A binder for this site on the PX domain of HCLS1-binding protein 3 faces a problem of mixed chemistry. Greasy loop side chains lie among acids, bases and exposed backbone, and covering the former risks stripping water from the latter without offering new partners.

Target sequence: GLDLTVPQHQEVRGKMMSGHVEYQILVVTRLAAFKSAKHRPEDVVQFLVSKKYSEIEEFYQKLSSRYAAASLPPLPRKVLFVGESDIRERRAVFNEILRCVSKDAELAGSPELLEFLGTRSPGA

Starting antibody Fv: VH: QVQLVQSGAEVKKPGSSVKVSCKASGYTFSSYPIHWVRQAPGQGLEWIGVISLEADMLAYNQKFKGRATITADKSTSTAYMELSSLRSEDTAVYYCARNGPDFDYRNQLLDVWGQGTLVTVSS VL: QIQLTQSPSSLSASVGDRVTITCSASSSDGDNYWYQQKPGKAPKAWIYKTSNLASGVPSRFSGSGSGTDYTLTISSLQPEDFATYYCQQAYGDSVTFGGGTKVEIK

The predicted pose of the binder on its target:
């Protein structure tokens, strides 16, 4: 199967005197989509994916619009100025959302999830 | 050359309204919140409110709720602040200011300011 | 809403003096920012996220603090530092400025 958790977060400094919060998603899976030719079918792959709120929001909205039967917890309220308590709440809710995704057979195999967890950046 | 250029000084009578414009250049206007801040003569800075087109959010200082209206026009890269039911206490320099990049990730720096617009309210 | 109390409201000091300005917040959830304003001019970004100097700010300036108590320090006051300094915080959907500290040269 697929196991998704959000065990930690970090603040990341931006280029223009700015910073942001990235949420660390721990992916533990046997799914073939995350394996290379070196892996056997029973092998477990483990890696981290870093995502900011807006990326998780975009993912959430894609799932909600395409999989109407999905019963996902609501996203935390947007605020303009995020504090320490907001970061903690967001991390807890994201953890719950991703657990729900991992336990739903349709969502756990969805192309939207694969795209979200696989980074398609040039040269990376 | 990130720049915010505001409309000119205004003289208004009590009870009227004023609308101050703030034209942005040198950056992607819709990606950065615009704040409005005023300063009465000899006084400190007082936050009026903020608009964020990207976050689709609008917030006001409770003191001005019901009297202040903040809007923005993406096509002209211009933000506006309208204050109604003017009183002599509203005499101030009104500033627009840009919130720096990644504001939703705990960067609340007002990094670029307009030159200010003096609004004088007198009978 | 967060309330910010700056101290002192004004001070007079000589060139070369060490100057410290304080900003006390009613809540510890926000980050601290500082602005410099000279008469007749718009404020300028000065210090962000407590201790980081904005571009072009001289190294004699420093910021520090945590929780509810923050400071701006000028290690050796220069004539061009004559200005009013404002602290600022934002939390939730609200922004607050301190009352300002006017620094005058003796």
């Amino acid at each position: 199967g697929l196991d998704l958790t959000v065990p930690q977060h970090q603040e990341v400094r931006g280029k223009m005197m700015s910073g942001h919060v990235e949420y660390q998603i721990l992916v533990v899976t046997r799914l073939a989509a995350f394996k290379s030719a070196k892996h056997r079918p029973e092998d477990v792959v483990q890696f981290l994916v870093s995502k900011k709120y807006s990326e998780i929001e975009e993912f959430y909205q894609k799932l909600s619009s395409r999989y109407a039967a999905a019963s996902l917890p609501p996203l935390p309220r947007k605020v303009l100025f995020v504090g320490e308590s907001d970061i903690r709440e967001r991390r807890a809710v994201f953890n719950e959302i991703l657990r729900c995704v991992s336990k739903d057979a349709e969502l756990a195999g969805s192309p939207e999830l694969l795209e979200f967890l696989g980074t398609r950046s040039p040269g990376a | 050359q990130v720049q915010l250029v505001q409309s000119g000084a205004e003289v208004k009578k009590p009870g009227s309204s004023v609308k101050v414009s703030c034209k942005a250049s040198g950056y992607t206007f819709s990606s950065y919140p615009i704040h409005w801040v005023r300063q009465a003569p000899g006084q400190g800075l007082e936050w009026i409110g903020v608009i964020s087109l990207e976050a689709d959010m609008l917030a006001y200082n409770q003191k001005f709720k019901g009297r202040a209206t903040i809007t923005a026009d993406k096509s002209t890269s211009t933000a506006y602040m309208e204050l109604s039911s003017l009183r002599s206490e509203d005499t101030a320099v009104y500033y627009c200011a840009r919130n720096g990049p990644d504001f939703d990730y705990r960067n609340q720096l007002l990094d670029v300011w307009g030159q200010g617009t003096l609004v004088t309210v007198s009978s | 809403q967060i309330q910010l109390t700056q101290s002192p409201s004004s001070l007079s000091a000589s060139v070369g003096d060490r100057v410290t300005i304080t900003c006390s917040a009613s809540s510890s959830d926000g980050d601290n920012y500082w602005y410099q304003q000279k008469p007749g001019k718009a404020p300028k970004a000065w210090i962000y996220k407590t201790s980081n100097l904005a571009s072009g700010v001289p190294s004699r300036f420093s910021g520090s603090g945590s929780g509810t108590d923050y400071t701006l320090t000028i290690s050796s006051l220069q004539p061009e530092d004559f200005a009013t300094y404002y602290c600022q915080q934002a939390y939730g959907d609200s922004v607050t400025f301190g009352g300002g500290t006017k620094v005058e040269i003796k």

H: and L: mark the binder's heavy and light chains, each numbered sequentially, and unprefixed residues belong to the target. The parent is the best design so far. All structures and outcomes here are computed and await experimental confirmation.

## H:Y105E

The starting design has no reliable pose, so the partners of H:Tyr105, in CDR-H3, are unknown. How would H:Y105E change engagement with the target?

Predicted engagement stays about the same, and the parent is kept. The mutant cannot be placed reliably either, leaving no contacts to interpret.

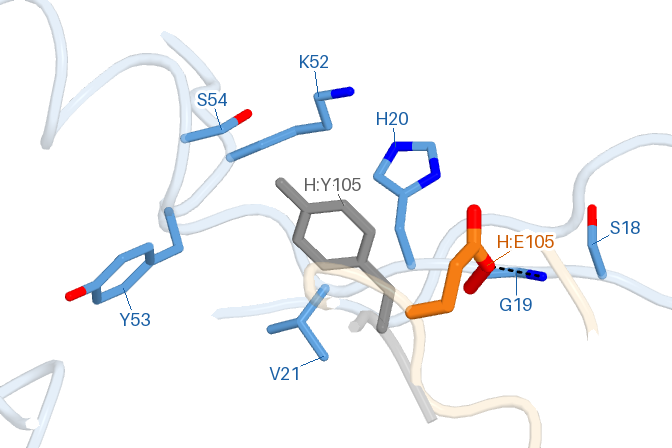
H:Y105E near Ser18 to Val21 and Lys52 to Ser54, with the old side chain gray, the new one orange and the target blue. Each close-up shows one of several predicted models, with close polar atoms joined by dashes; the text counts only contacts that most of the models share.

## H:Q108H

H:Gln108, in the same loop, also has no assignable partners. Would H:Q108H tighten or loosen the grip?

It tightens the predicted grip slightly, and this mutant becomes the parent. The complex now has a credible pose, with H:His108 against Phe81. A flat imidazole may suit that aromatic ring better than a flexible amide does.

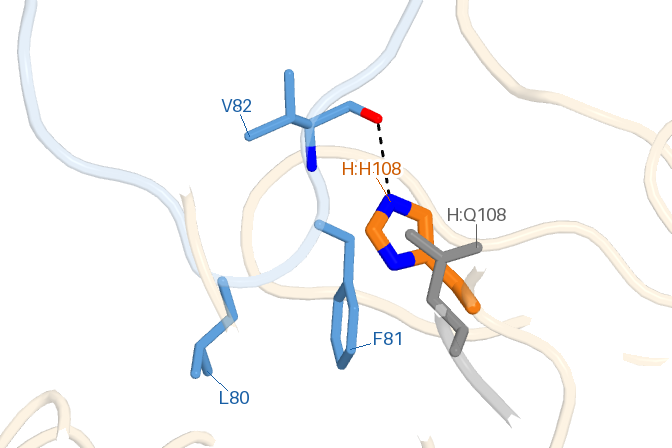
H:Q108H beside Leu80, Phe81 and Val82.

## H:D104A

H:Asp104 pairs backbone to backbone with Val21 and hydrogen-bonds to the backbone of Tyr53. Does the H:D104A mutant bind more tightly than the parent?

No, modelled binding is probably weaker, so aspartate stays. The pose becomes uncertain, perhaps because alanine's methyl group cannot accept a hydrogen bond from Tyr53.

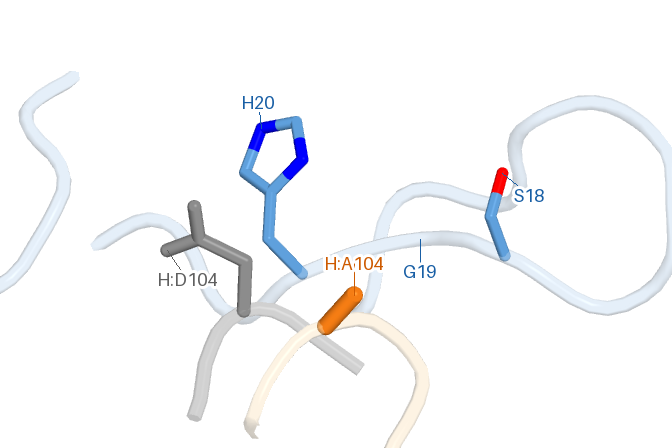
H:D104A near Ser18, Gly19 and His20, with the parent laid onto the new pose.

## H:Y105Q

H:Tyr105 now rests against Gly19 and His20. Is H:Y105Q affinity-enhancing, affinity-reducing or neutral?

It is roughly neutral in the prediction and is not kept. Glutamine lies against Leu80 instead, while H:Arg106 gains contact with His20 and Val21, and L:Lys49 with Arg13. These gains may offset the loss of the ring.

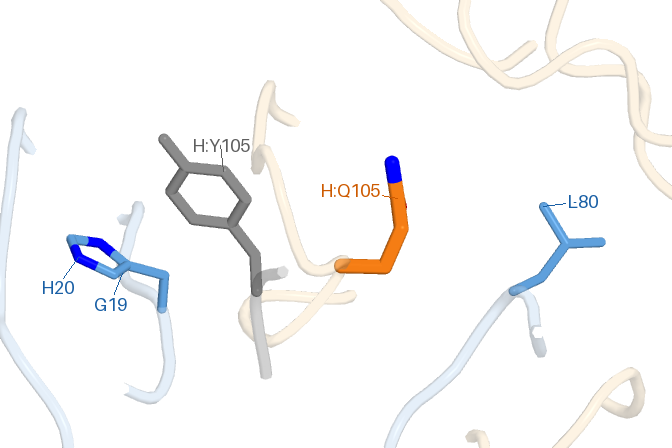
H:Y105Q with Gly19, His20 and Leu80.

## H:Y105L, L:G92V and L:V95R

H:Tyr105 touches Gly19 and His20. In CDR-L3, L:Gly92 makes backbone hydrogen bonds with Leu80 and Phe81, and L:Val95 touches Phe81. How does combining H:Y105L, L:G92V and L:V95R look for binding?

Poor: computed binding deteriorates, and the parent stands. No dependable pose emerges. A branched valine could disturb the backbone pairing, and arginine could put charge against Phe81, but no single substitution can be blamed.

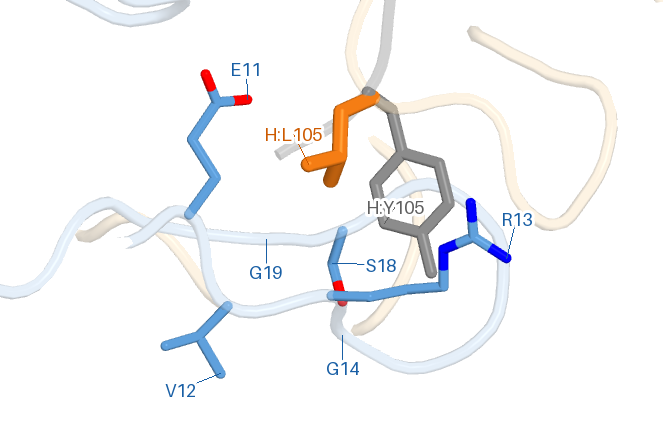
H:Y105L near Glu11 to Gly14, Ser18 and Gly19, with the parent laid onto the new pose.

## H:F103L, H:L109I and L:Y91S

H:Phe103 lies against Tyr53 and Ser54, and H:Leu109 against Met17. L:Tyr91 touches Gly83 and Asp86 and hydrogen-bonds to Ser85 and Asp86. How would H:F103L, H:L109I and L:Y91S together change engagement?

They strengthen predicted engagement, and all three carry forward. H:Leu103 meets Lys78 and hydrogen-bonds through its backbone to Arg90, H:Ile109 stays on Met17, and L:Ser91 only grazes Phe81. Elsewhere, H:Arg106 reaches Val21 and L:Asn52 bonds to Arg13. Removing two bulky rings may let the loops settle better, though the individual effects cannot be separated.

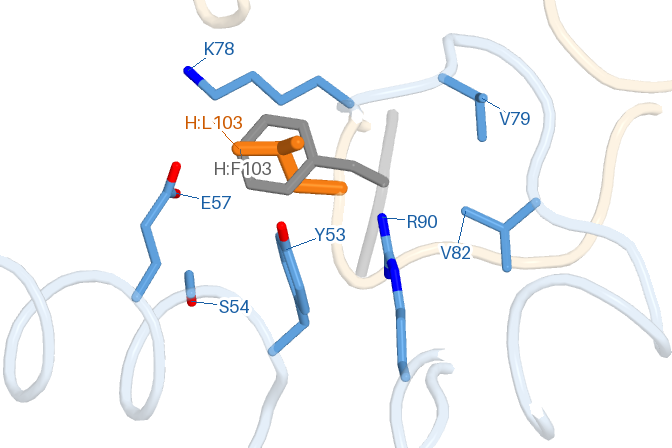
H:F103L among Tyr53, Ser54, Lys78 and Arg90.

## H:L103D

H:Leu103 touches Lys78, with its backbone bonded to Arg90. Would H:L103D tighten or loosen the grip?

It tightens the modelled grip, giving a new parent. H:Asp103 sits against His20 and forms a salt bridge with Lys52, a charge pairing that leucine cannot offer and that likely explains the gain.

The neighbours also rearrange. H:Trp47 meets Phe81, and H:Tyr105 trades its bond to Met17 for contact with Leu80 and backbone pairing with Val82. H:Asp104 loses its Val21 pairing and Lys52 contact.

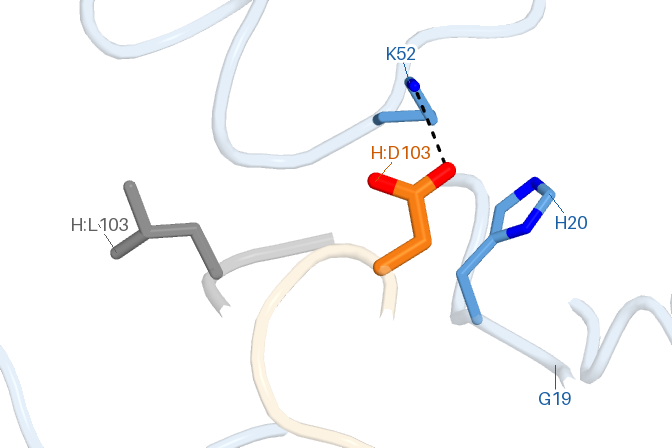
H:L103D near Gly19, His20 and Lys52, with the parent laid onto the new pose.

## H:D103Y

H:Asp103 touches His20 and pairs with Lys52. Does the H:D103Y mutant bind more tightly than the parent?

No, predicted binding is weaker, and aspartate is retained. Tyrosine lies against Ser18, and the Lys52 bridge is gone. H:Asp104 also exchanges its Tyr53 bond for a salt bridge with Arg90. Together with the leucine comparison, this suggests that the position rewards a compact negative charge over bulk.

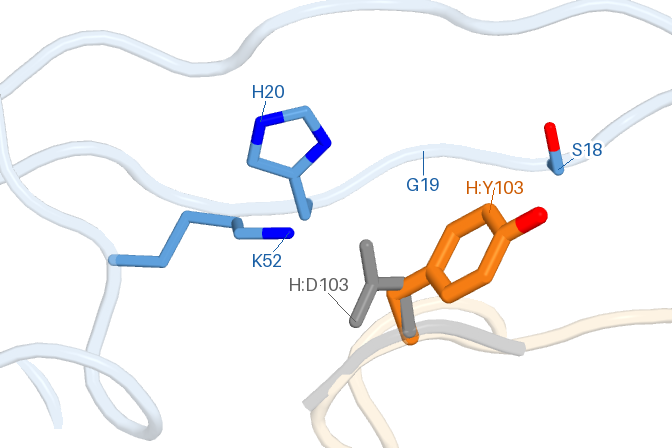
H:D103Y with Ser18, Gly19, His20 and Lys52.

## L:D29H

L:Asp29, in CDR-L1, touches Gly83 and pairs backbones with Glu84. It also hydrogen-bonds to the backbone of Glu84 and Ser85 and to the Ser85 side chain, close to the like charge of Asp86. Is L:D29H affinity-enhancing, affinity-reducing or neutral?

It is computed to reduce affinity and is dropped. Of those contacts, histidine keeps only the backbone pairing with Glu84. Aspartate probably caps the start of this target helix, where free backbone NH groups welcome a carboxylate despite the nearby acid.

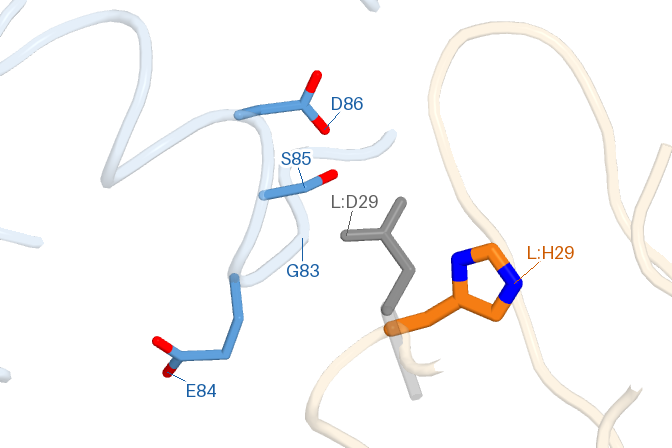
L:D29H beside Gly83, Glu84, Ser85 and Asp86.

## H:M57Y, H:N107M and L:D29T

H:Met57, in CDR-H2, lies along Lys78, Val79 and Leu80. H:Asn107 hydrogen-bonds to the Met17 backbone, and L:Asp29 to Glu84 and Ser85. How do H:M57Y, H:N107M and L:D29T together look for binding?

Very poor: expected binding falls sharply, and none is kept. The binder can no longer be placed with confidence. Losing the amide, weakening the helix cap and replacing a pliable methionine with a rigid ring could each contribute.

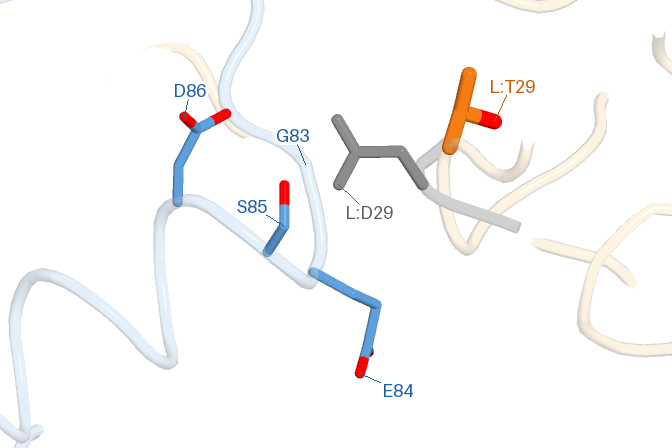
L:D29T with Gly83 to Asp86.

## H:Y105M

H:Tyr105 touches Leu80 and pairs backbones with Val82. How would H:Y105M change engagement?

Modelled engagement is essentially unchanged, so tyrosine stays. Methionine preserves both contacts, although others shift, including the loss of a salt bridge between L:Asp93 and Arg77. Since glutamate and glutamine are also neutral in earlier parents, side-chain identity seems to matter little here.

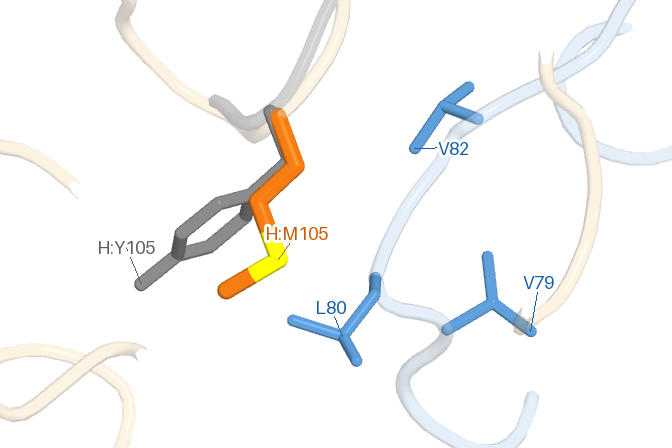
H:Y105M beside Val79, Leu80 and Val82.

## L:Y48M

The framework residue L:Tyr48 hydrogen-bonds to Arg13 and rests on Met17. Would L:Y48M tighten or loosen the grip?

It tightens the predicted grip, and this mutant becomes the parent. L:Met48 keeps the Met17 contact without the Arg13 bond, while H:Arg106 gains contact with Gly19. A flexible nonpolar chain may fit Met17 better, but the contacts alone do not explain the improvement.

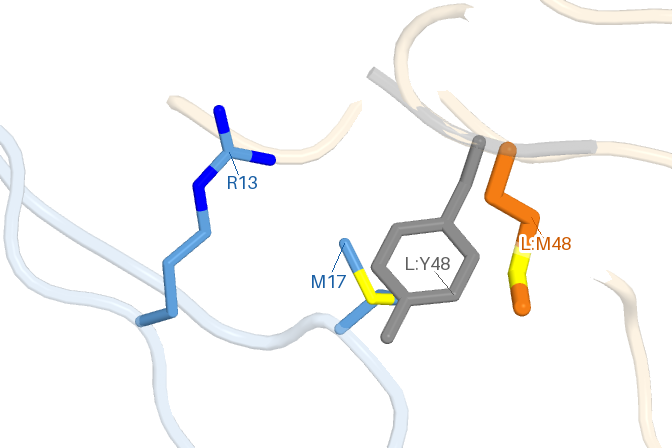
L:Y48M with Arg13 and Met17.

## H:D104L, L:D29L and L:K49R

H:Asp104 bonds to the Tyr53 backbone, and L:Asp29 to Glu84 and Ser85. L:Lys49, in CDR-L2, forms a salt bridge with Glu11 and touches Met17 and the like-charged Arg13. Does a mutant carrying H:D104L, L:D29L and L:K49R bind more tightly than the parent?

No, computed binding is far weaker, and the parent stands. The pose shifts: H:Leu104 just brushes Glu11, neither L:Leu29 nor L:Arg49 holds a lasting contact, and H:Asp103 loses its Lys52 bridge. Leucine cannot replace either aspartate's side-chain hydrogen bonds, a plausible cause, though the arginine may share the blame.

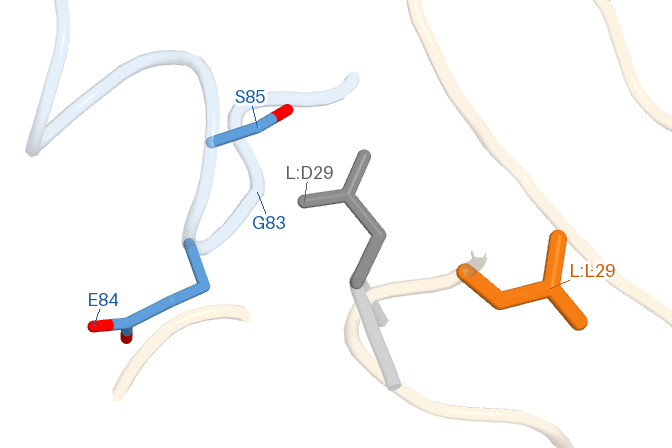
L:D29L near Gly83, Glu84 and Ser85.

## H:P101L

H:Pro101, in CDR-H3, sits against Met16. Is H:P101L affinity-enhancing, affinity-reducing or neutral?

It is predicted to reduce affinity, so proline remains. Leucine finds no stable partner, H:Arg106 loses Gly19 and His20, and H:Asn107 touches Met17 but no longer bonds to its backbone. Proline's ring restricts the backbone and may hold the loop in the shape these neighbours need.

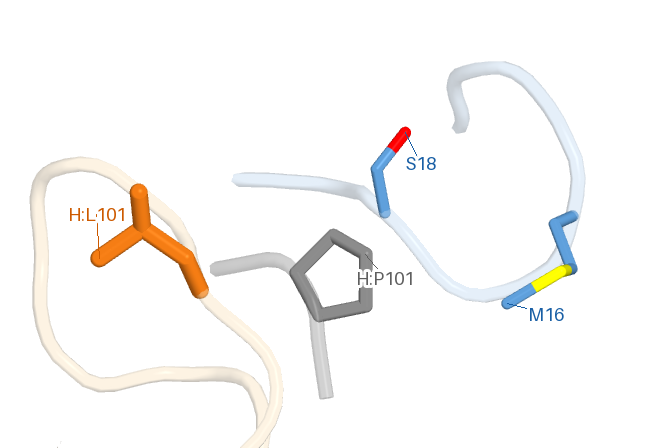
H:P101L beside Met16 and Ser18.

## H:R106G, L:N32L and L:G92E

H:Arg106 forms salt bridges with Glu11 and Glu84, bonds to the Val82 backbone, and touches Gly19, His20 and Ile87. L:Asn32 has no consistent target contact, while L:Gly92 pairs backbones with Leu80 and Phe81. How does combining H:R106G, L:N32L and L:G92E look for binding?

Very poor: modelled binding deteriorates greatly, and the mutant is discarded. No trustworthy pose remains. Removing so well connected an arginine is a likely cause, but the light-chain substitutions may also matter, particularly if glutamate disrupts the backbone pairing.

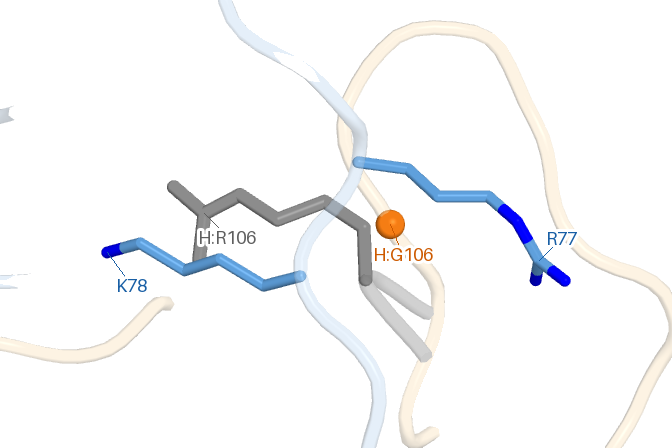
H:R106G near Arg77 and Lys78, with the parent laid onto the new pose.

## What the target wants

The best design overall: VH: QVQLVQSGAEVKKPGSSVKVSCKASGYTFSSYPIHWVRQAPGQGLEWIGVISLEADMLAYNQKFKGRATITADKSTSTAYMELSSLRSEDTAVYYCARNGPDDDYRNHILDVWGQGTLVTVSS VL: QIQLTQSPSSLSASVGDRVTITCSASSSDGDNYWYQQKPGKAPKAWIMKTSNLASGVPSRFSGSGSGTDYTLTISSLQPEDFATYYCQQASGDSVTFGGGTKVEIK

It carries H:F103D, H:Q108H, H:L109I, L:Y48M and L:Y91S. Its predicted binding is far better than that of the starting design, with moderate confidence in the modelled interface.

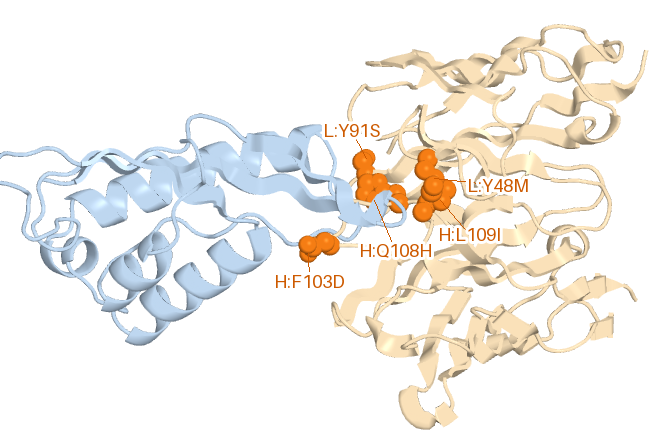
The final complex, with the target pale blue, the binder pale orange and side chains that differ from the start as orange spheres.

The predictions favor short acidic side chains with specific partners: H:Asp103 at Lys52, L:Asp29 at the helix beginning with Glu84 and, less certainly, H:Asp104 at the Tyr53 backbone. For the greasy loop residues, they favor L:Met48 on Met17, a rigid H:Pro101 on Met16 and, slightly, H:His108 on Phe81, a ring also surrounded by H:His35, H:Val50, L:Ala90 and L:Val95.

They also support keeping the long, positive H:Arg106 between Glu11 and Glu84, the amide of H:Asn107 at Met17, the flexible H:Met57 along Lys78 and Leu80, and the small L:Gly92 against the backbone of Leu80 and Phe81, although these are changed only in combination. H:Tyr105 tolerates varied replacements. The changes to avoid are those that swap the anchoring aspartates for bulky or nonpolar residues, remove the proline, or risk crowding the backbone pairing and burying charge beside Phe81.